Designing a minibinder against a VOC family protein from Streptosporangiales

Target sequence: MTPHITGREKAAVPDPLGIQALSACISVGDLDACIAWYTQNLGFRLLKLVQFPELGARVAFLTGHSLRLELAEQAEAEPGPRRQDPPRHSVVRGVTQIAFYVTDAESILARARQHGLNVAMDLATVPELGLKAFFVRDPEENLIEFIELTDA

Starting binder sequence: GVELTMTIDDEKAVVKVNDQTFILTRDKLENDPSEFYRLLDAINKLLKENRGNPALYDKLGYQAIMIAKEIVFEFLD

Computed backbone of the complex, before any changes:
Amino acid sequence: MTPHITGREKAAVPDPLGIQALSACISVGDLDACIAWYTQNLGFRLLKLVQFPELGARVAFLTGHSLRLELAEQAEAEPGPRRQDPPRHSVVRGVTQIAFYVTDAESILARARQHGLNVAMDLATVPELGLKAFFVRDPEENLIEFIELTDA
Amino acid sequence: GVELTMTIDDEKAVVKVNDQTFILTRDKLENDPSEFYRLLDAINKLLKENRGNPALYDKLGYQAIMIAKEIVFEFLD
């Protein structure tokens, strides 16, 4: 255990896990529709689509917002259960949504409605918590949340 | 036996599929991806040859997707 460091300038705290990046994978039933949805509506960029015919698999690798996103279509895959709409989306355990912190939730919601996106929860304005939030569903019906932090 | 291995850094990926070796770089992925496609073909053939061994087939399937993932994100992101 090293001695404490004086208050002039702290030594960097070691990161014992050394985590370098986050990548998420979503199994999907319609890869082409999901690629279009994430690139057109959430600003992701398709890096590469690869195929493994013996696995019955196509996999798209996307990047955006300092995130890595993998969309995988597999011939044997079946639809999963639909997660309930907010606010009851957490009554079944597991990953419940992907949330993006944004600067103008109202503008994004207006754009989402103009493009016919599936709005799963309309804008909730919570001044007591300094936020606004709404949810949409992607083509696989996963919940995508947009959160704006406000000053009140 | 069966070998599907990779070493990768910011300059290149070296993938061995049994006795074949594939070398991938950013320049190749961006400008001439033919060796990348030959790698995918070789992996697909390896999977086909091992379909009769379910445990090995599943392991190779996981490795195949992981190899593609690491190469694409390292050199195209």

Every structure described here, and every gain, loss or lack of change in binding, is computed rather than measured.

1. Problem: What does A68V/F73Y, in helix 3 of the starting binder, do to binding? Solution: Predicted binding is improved. V68 keeps alanine's contacts with target F52 and F61 and also reaches V50. Y73 still lies against target L47, F61 and R68, but adds contact with L62 and hydrogen bonds to the backbone of L62 and L69. These gains may outweigh some packing lost by binder Y37, L40 and A64. This design becomes the parent sequence.

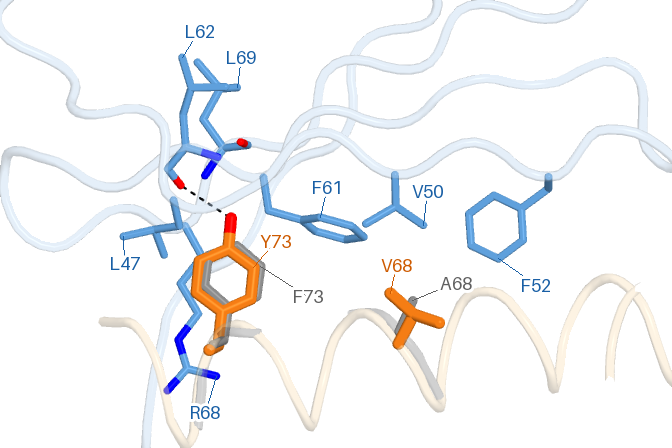
A68V/F73Y near target V50, F52, F61, L62 and L69, with old side chains gray, new ones orange and target residues blue. Dashes in these pictures mark polar contacts in a single prediction; the text counts only contacts that most of the models share.

2. Problem: How does Y73M/L76K, near the end of helix 3, compare with the parent sequence? Solution: It is far less likely to bind, by the model, and is dropped. Neither new side chain can be placed reliably. The likely costs are the backbone hydrogen bonds made by Y73 and the packing of L76 against target L47 and K48.

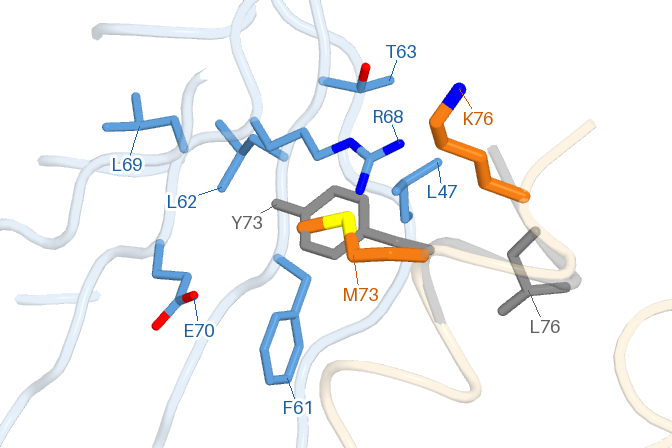
Y73M/L76K with target L47, F61, L62 and L69.

3. Problem: What follows from Y73Q/D77Y, in helix 3 and the loop after it? Solution: Predicted binding is greatly reduced. Q73 hydrogen-bonds to target S23, R68 and E70, while Y77 takes over much of the old tyrosine site, including the bond to the target L62 backbone. Binder V72, however, loses target L47 and K48, suggesting that filling the site from position 77 unseats the helix. The parent sequence stays.

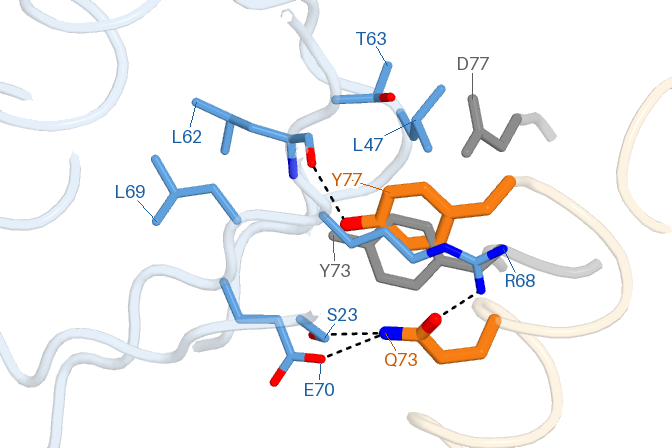
Y73Q/D77Y with target S23, L47, L62, R68 and E70.

4. Problem: What is the effect of Y57F, which removes a hydroxyl in helix 3? Solution: The replacement is predicted to stabilize the complex and is carried forward. The ring still rests on target L55, but gives up its packing and backbone hydrogen bond with target E54. The contacts do not explain the gain, though they suggest that this hydrogen bond is dispensable.

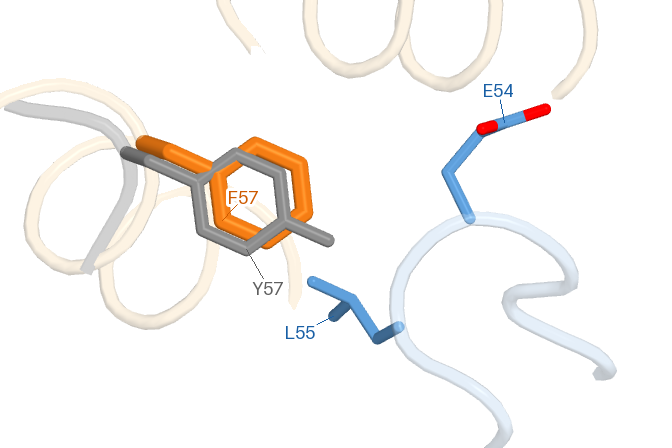
Y57F beside target E54 and L55.

5. Problem: How does the binder fare with R51H/Y73E, in the loop after helix 2 and in helix 3? Solution: Predicted binding is reduced, so neither is kept. H51 loses arginine's salt bridge and backbone hydrogen bond with target E54. E73 forms a salt bridge with target R68, but sacrifices tyrosine's hydrogen bonds and most of its packing. It also sits near target E70, whose like charge may repel it.

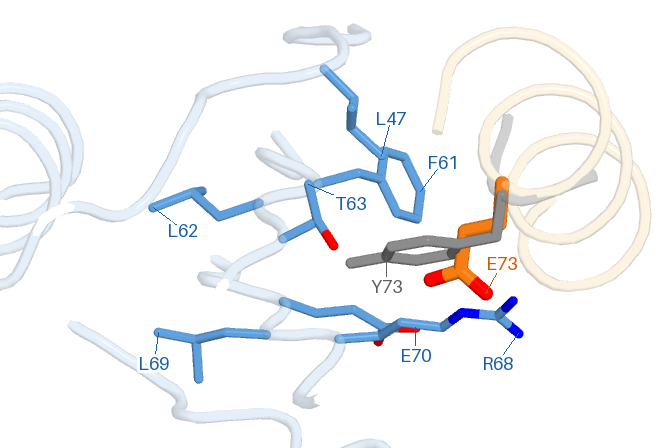
Y73E with target L47, F61, R68 and E70.

6. Problem: What happens with K48R/L76P, in helices 2 and 3? Solution: The pair is predicted to destabilize the complex and is set aside. Binder R48 adds a salt bridge to target E54, but P76 keeps only target L47, losing target K48. Binder D77 also lets go of target L47 and T63. Proline lacks a backbone NH and may distort the end of the helix.

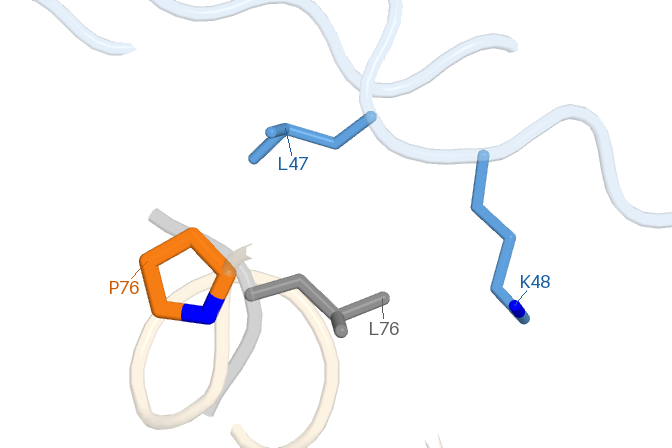
L76P beside target L47 and K48.

7. Problem: Does D27E/Y73W, in helices 1 and 3, change binding? Solution: By the model, this design is less likely to bind. Position 27 makes no lasting target contact in either form. W73 covers the tyrosine's site and reaches target E70, but lacks the hydrogen bonds to the target L62 and L69 backbone, and binder K69 loses its bond to target S23. A larger ring apparently cannot compensate. The parent sequence stands.

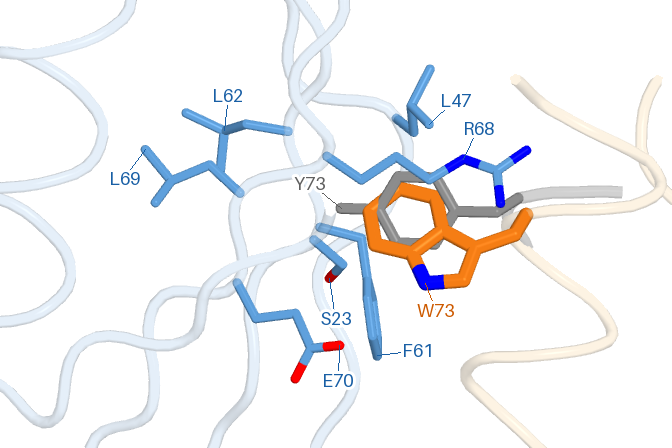
Y73W with target S23, L62, L69 and E70.

8. Problem: What does R51F/I65M, in the loop after helix 2 and the middle of helix 3, do? Solution: Predicted binding is reduced, and the pair is discarded. F51 cannot reproduce arginine's polar bonds to target E54 and finds no steady partner. M65 touches target F52 and L55 as isoleucine does. The lost salt bridge is a plausible cause, although methionine's flexibility could contribute.

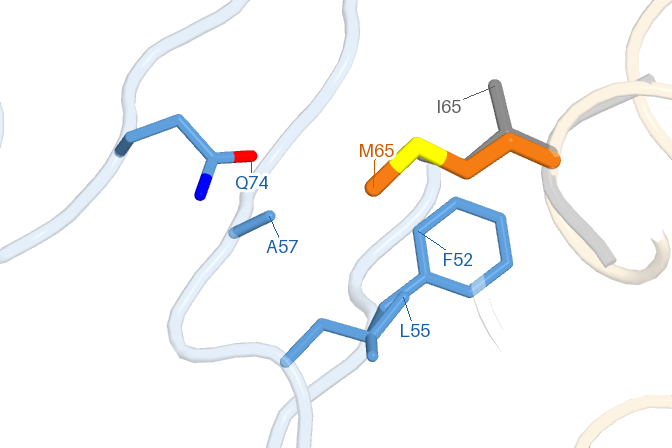
I65M near target F52 and L55.

9. Problem: How does F36L/I65K, in helices 2 and 3, affect the complex? Solution: It is predicted to destabilize it, leaving the parent sequence in place. F36 lies across target K48 and V50, whereas the smaller leucine only grazes target K48. K65 still reaches target F52 and L55, but brings a charge to a nonpolar patch. Either replacement could be responsible.

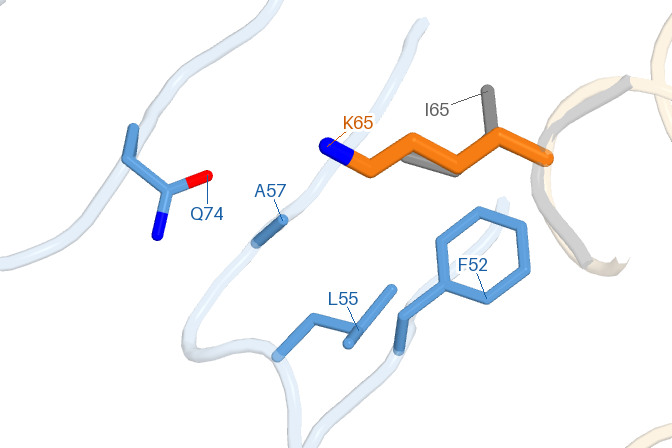
I65K near target F52 and L55.

10. Problem: What comes of the loop replacement R51L on its own? Solution: Predicted binding is reduced, so arginine stays. Leucine only brushes target E54, with neither the salt bridge nor the backbone hydrogen bond. A new salt bridge between binder E70 and target R68 does not appear to make up the loss. This supports the idea that removing R51 also hurts in trials 5 and 8.

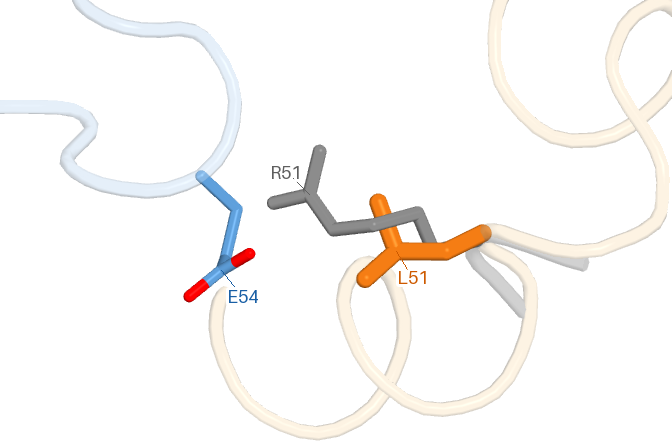
R51L beside target E54.

11. Problem: What happens when G61S adds a small side chain to helix 3? Solution: The design is less likely to bind, by the model, and glycine is retained. Serine packs against target L55, which glycine scarcely reaches. The added contact does not itself explain the loss; perhaps the space is too tight, or a hydroxyl is poorly suited beside leucine.

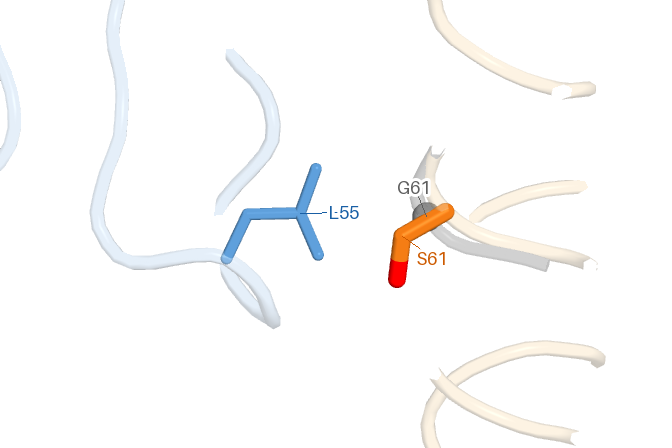
G61S beside target L55.

12. Problem: How does R26K/Y73W, in helices 1 and 3, perform? Solution: Predicted binding is reduced, and the parent sequence remains. Neither residue at position 26 engages the target consistently. As in trial 7, W73 packs broadly without bonding to the target L62 and L69 backbone. The same result with different companion replacements points to tryptophan as the likely cause.

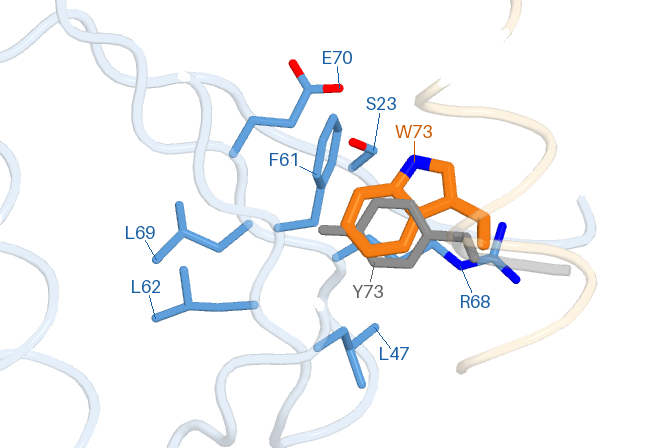
Y73W with target L47, F61, L62, R68 and L69.

13. Problem: What is the result of L76T, at the end of helix 3? Solution: It is predicted to destabilize the complex and is not adopted. The shorter threonine holds target L47 but misses target K48. Binder D77 loses its hydrogen bond to target T63, and binder Y37 its bond to target K48. Proline brings similar losses in trial 6, suggesting that leucine helps seat this end of the binder.

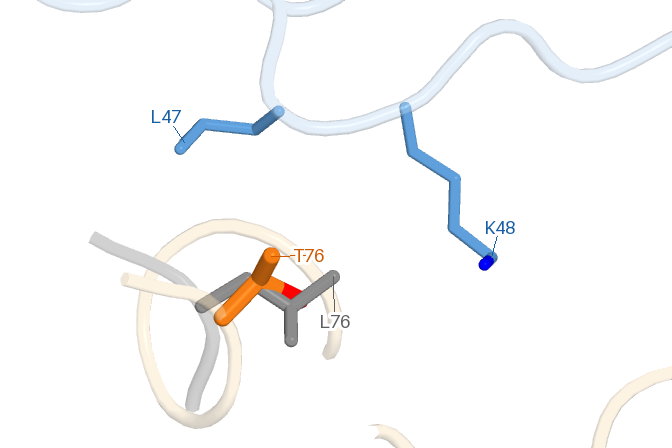
L76T beside target L47 and K48.

14. Problem: What does P33D/N44G, both in helix 2, do to binding? Solution: Predicted binding is improved, and both join the parent sequence. Where proline has no steady contact, D33 forms a salt bridge with target K48, which loses its hydrogen bond to binder Y37. G44 gives up asparagine's packing on target P53, while binder K48 gains a salt bridge to target E54. The new charge pairs may explain the gain, but neither replacement is tested alone.

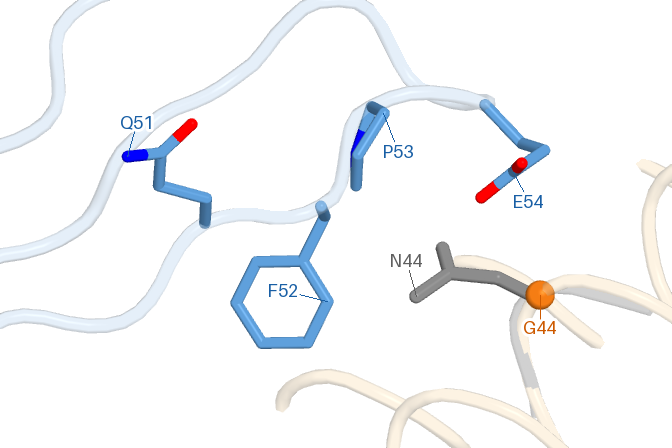
N44G near target Q51, F52, P53 and E54.

15. Problem: How does Y37L/V68A, in helices 2 and 3, compare? Solution: Predicted binding is essentially unchanged, and the parent sequence is kept. Y37 by now only skims target K48, so leucine has little to lose. A68 drops target V50 but holds F52 and F61, and binder A64 regains target F52. This hints that F73Y matters more than A68V in trial 1, without isolating it.

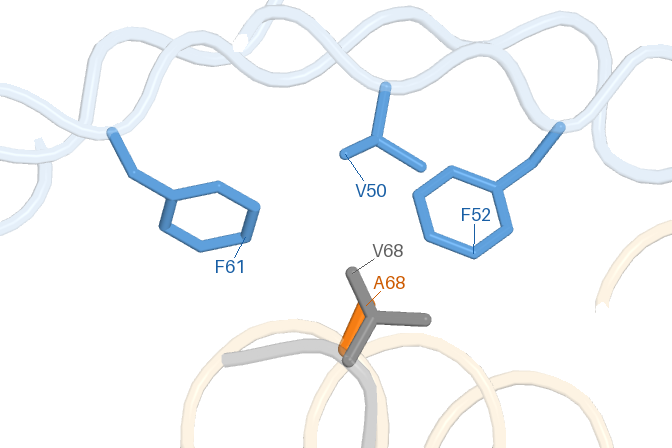
V68A with target V50, F52 and F61.

16. Problem: What follows from G61Y/A64K, a turn apart in helix 3? Solution: The pair is predicted to destabilize the complex severely and is rejected. The original small residues hardly meet the target. Y61 now contacts target F52, E54 and L55, and K64 contacts target F52 and forms a salt bridge with E54. Yet binder L40, L47 and K48 lose their packing on target V50, L55 and E54, respectively. The added bulk probably pries helix 2 away.

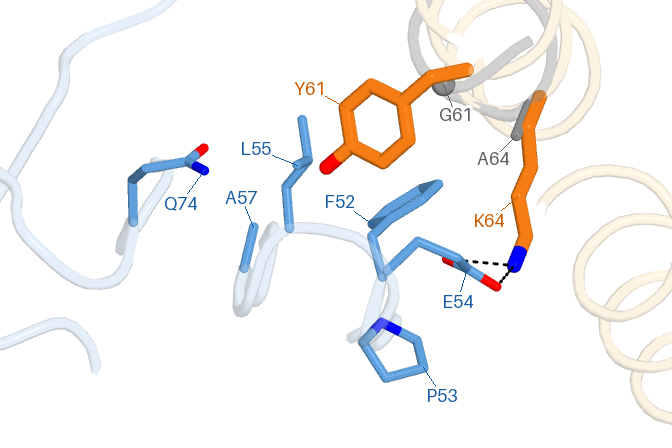
G61Y/A64K with target F52, E54 and L55.

17. Problem: What is the effect of M66Q/K69G, in helix 3? Solution: This design is more likely to bind, by the model, and becomes the parent sequence. Position 66 has no stable target contact before or after. G69 is only in glancing contact with target F61, and loses lysine's hydrogen bond to target S23 and salt bridge with target E70. These losses do not explain the gain; possibly confining a charged, flexible lysine costs more than its bonds repay.

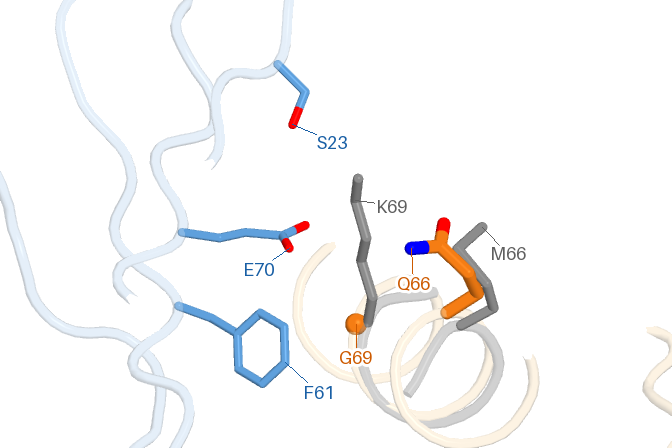
M66Q/K69G with target S23, F61 and E70.

18. Problem: How does the binder respond to F57D, in helix 3? Solution: Predicted binding is reduced, so phenylalanine stays. Aspartate loses the ring's contact with target L55, and binder K48 stops packing against target E54. A short, acidic side chain seems a poor match for a leucine flanked by a glutamate.

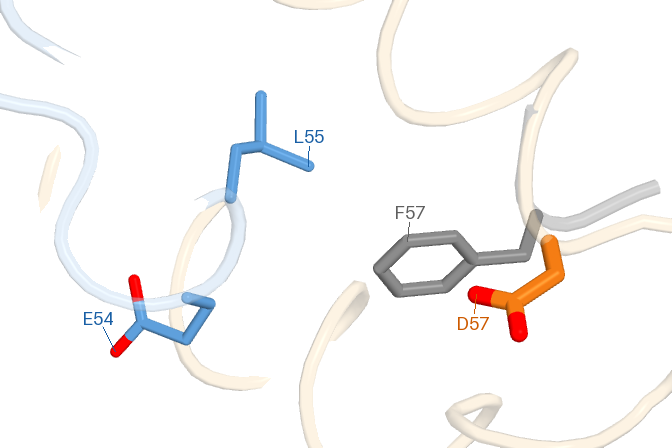
F57D beside target E54 and L55.

The best design overall comes from trial 17 and carries P33D/N44G/Y57F/M66Q/A68V/K69G/F73Y. Its predicted binding is greatly improved over the start, and its interface is modelled with confidence.

Final binder sequence: GVELTMTIDDEKAVVKVNDQTFILTRDKLENDDSEFYRLLDAIGKLLKENRGNPALFDKLGYQAIQIVGEIVYEFLD

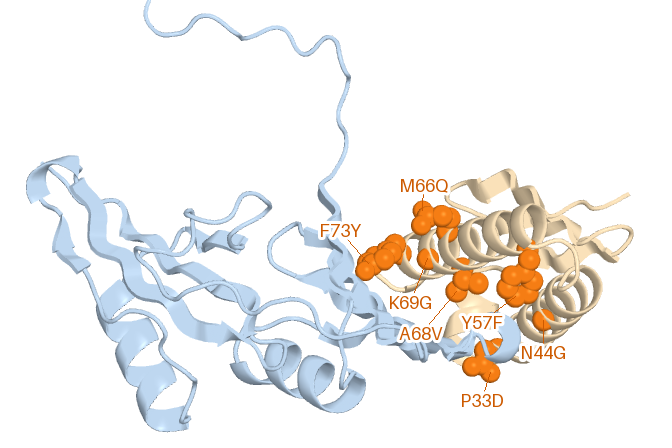
The whole final complex, with the target pale blue, the binder pale orange and side chains that differ from the start as orange spheres.

For this target, the predictions favor a nonpolar binder face covering target L47, V50, F52, L55 and F61. Binder F36, L40 and L47 in helix 2 supply it, along with F57, I65, V68, V72, Y73 and L76 in helix 3. Tyrosine appears to suit position 73 because it both packs and hydrogen-bonds to the target backbone. Phenylalanine is preferred at 57 and leucine at 76, while 68 seems to accept valine or alanine.

Around that face, the favored design pairs binder D33 with target K48, binder K48 with target E54, and binder D77 with target R45 and T63. Arginine is preferred at binder position 51 where tested, although it is not among the final contacts. Glycines at 44 and 69 are favored only as parts of paired replacements.

The predictions argue against enlarging binder G61, alone or together with A64, shortening L76, or putting charged residues on the nonpolar face. Extra contacts and salt bridges are no guarantee of better predicted binding, especially when existing packing is lost to make them.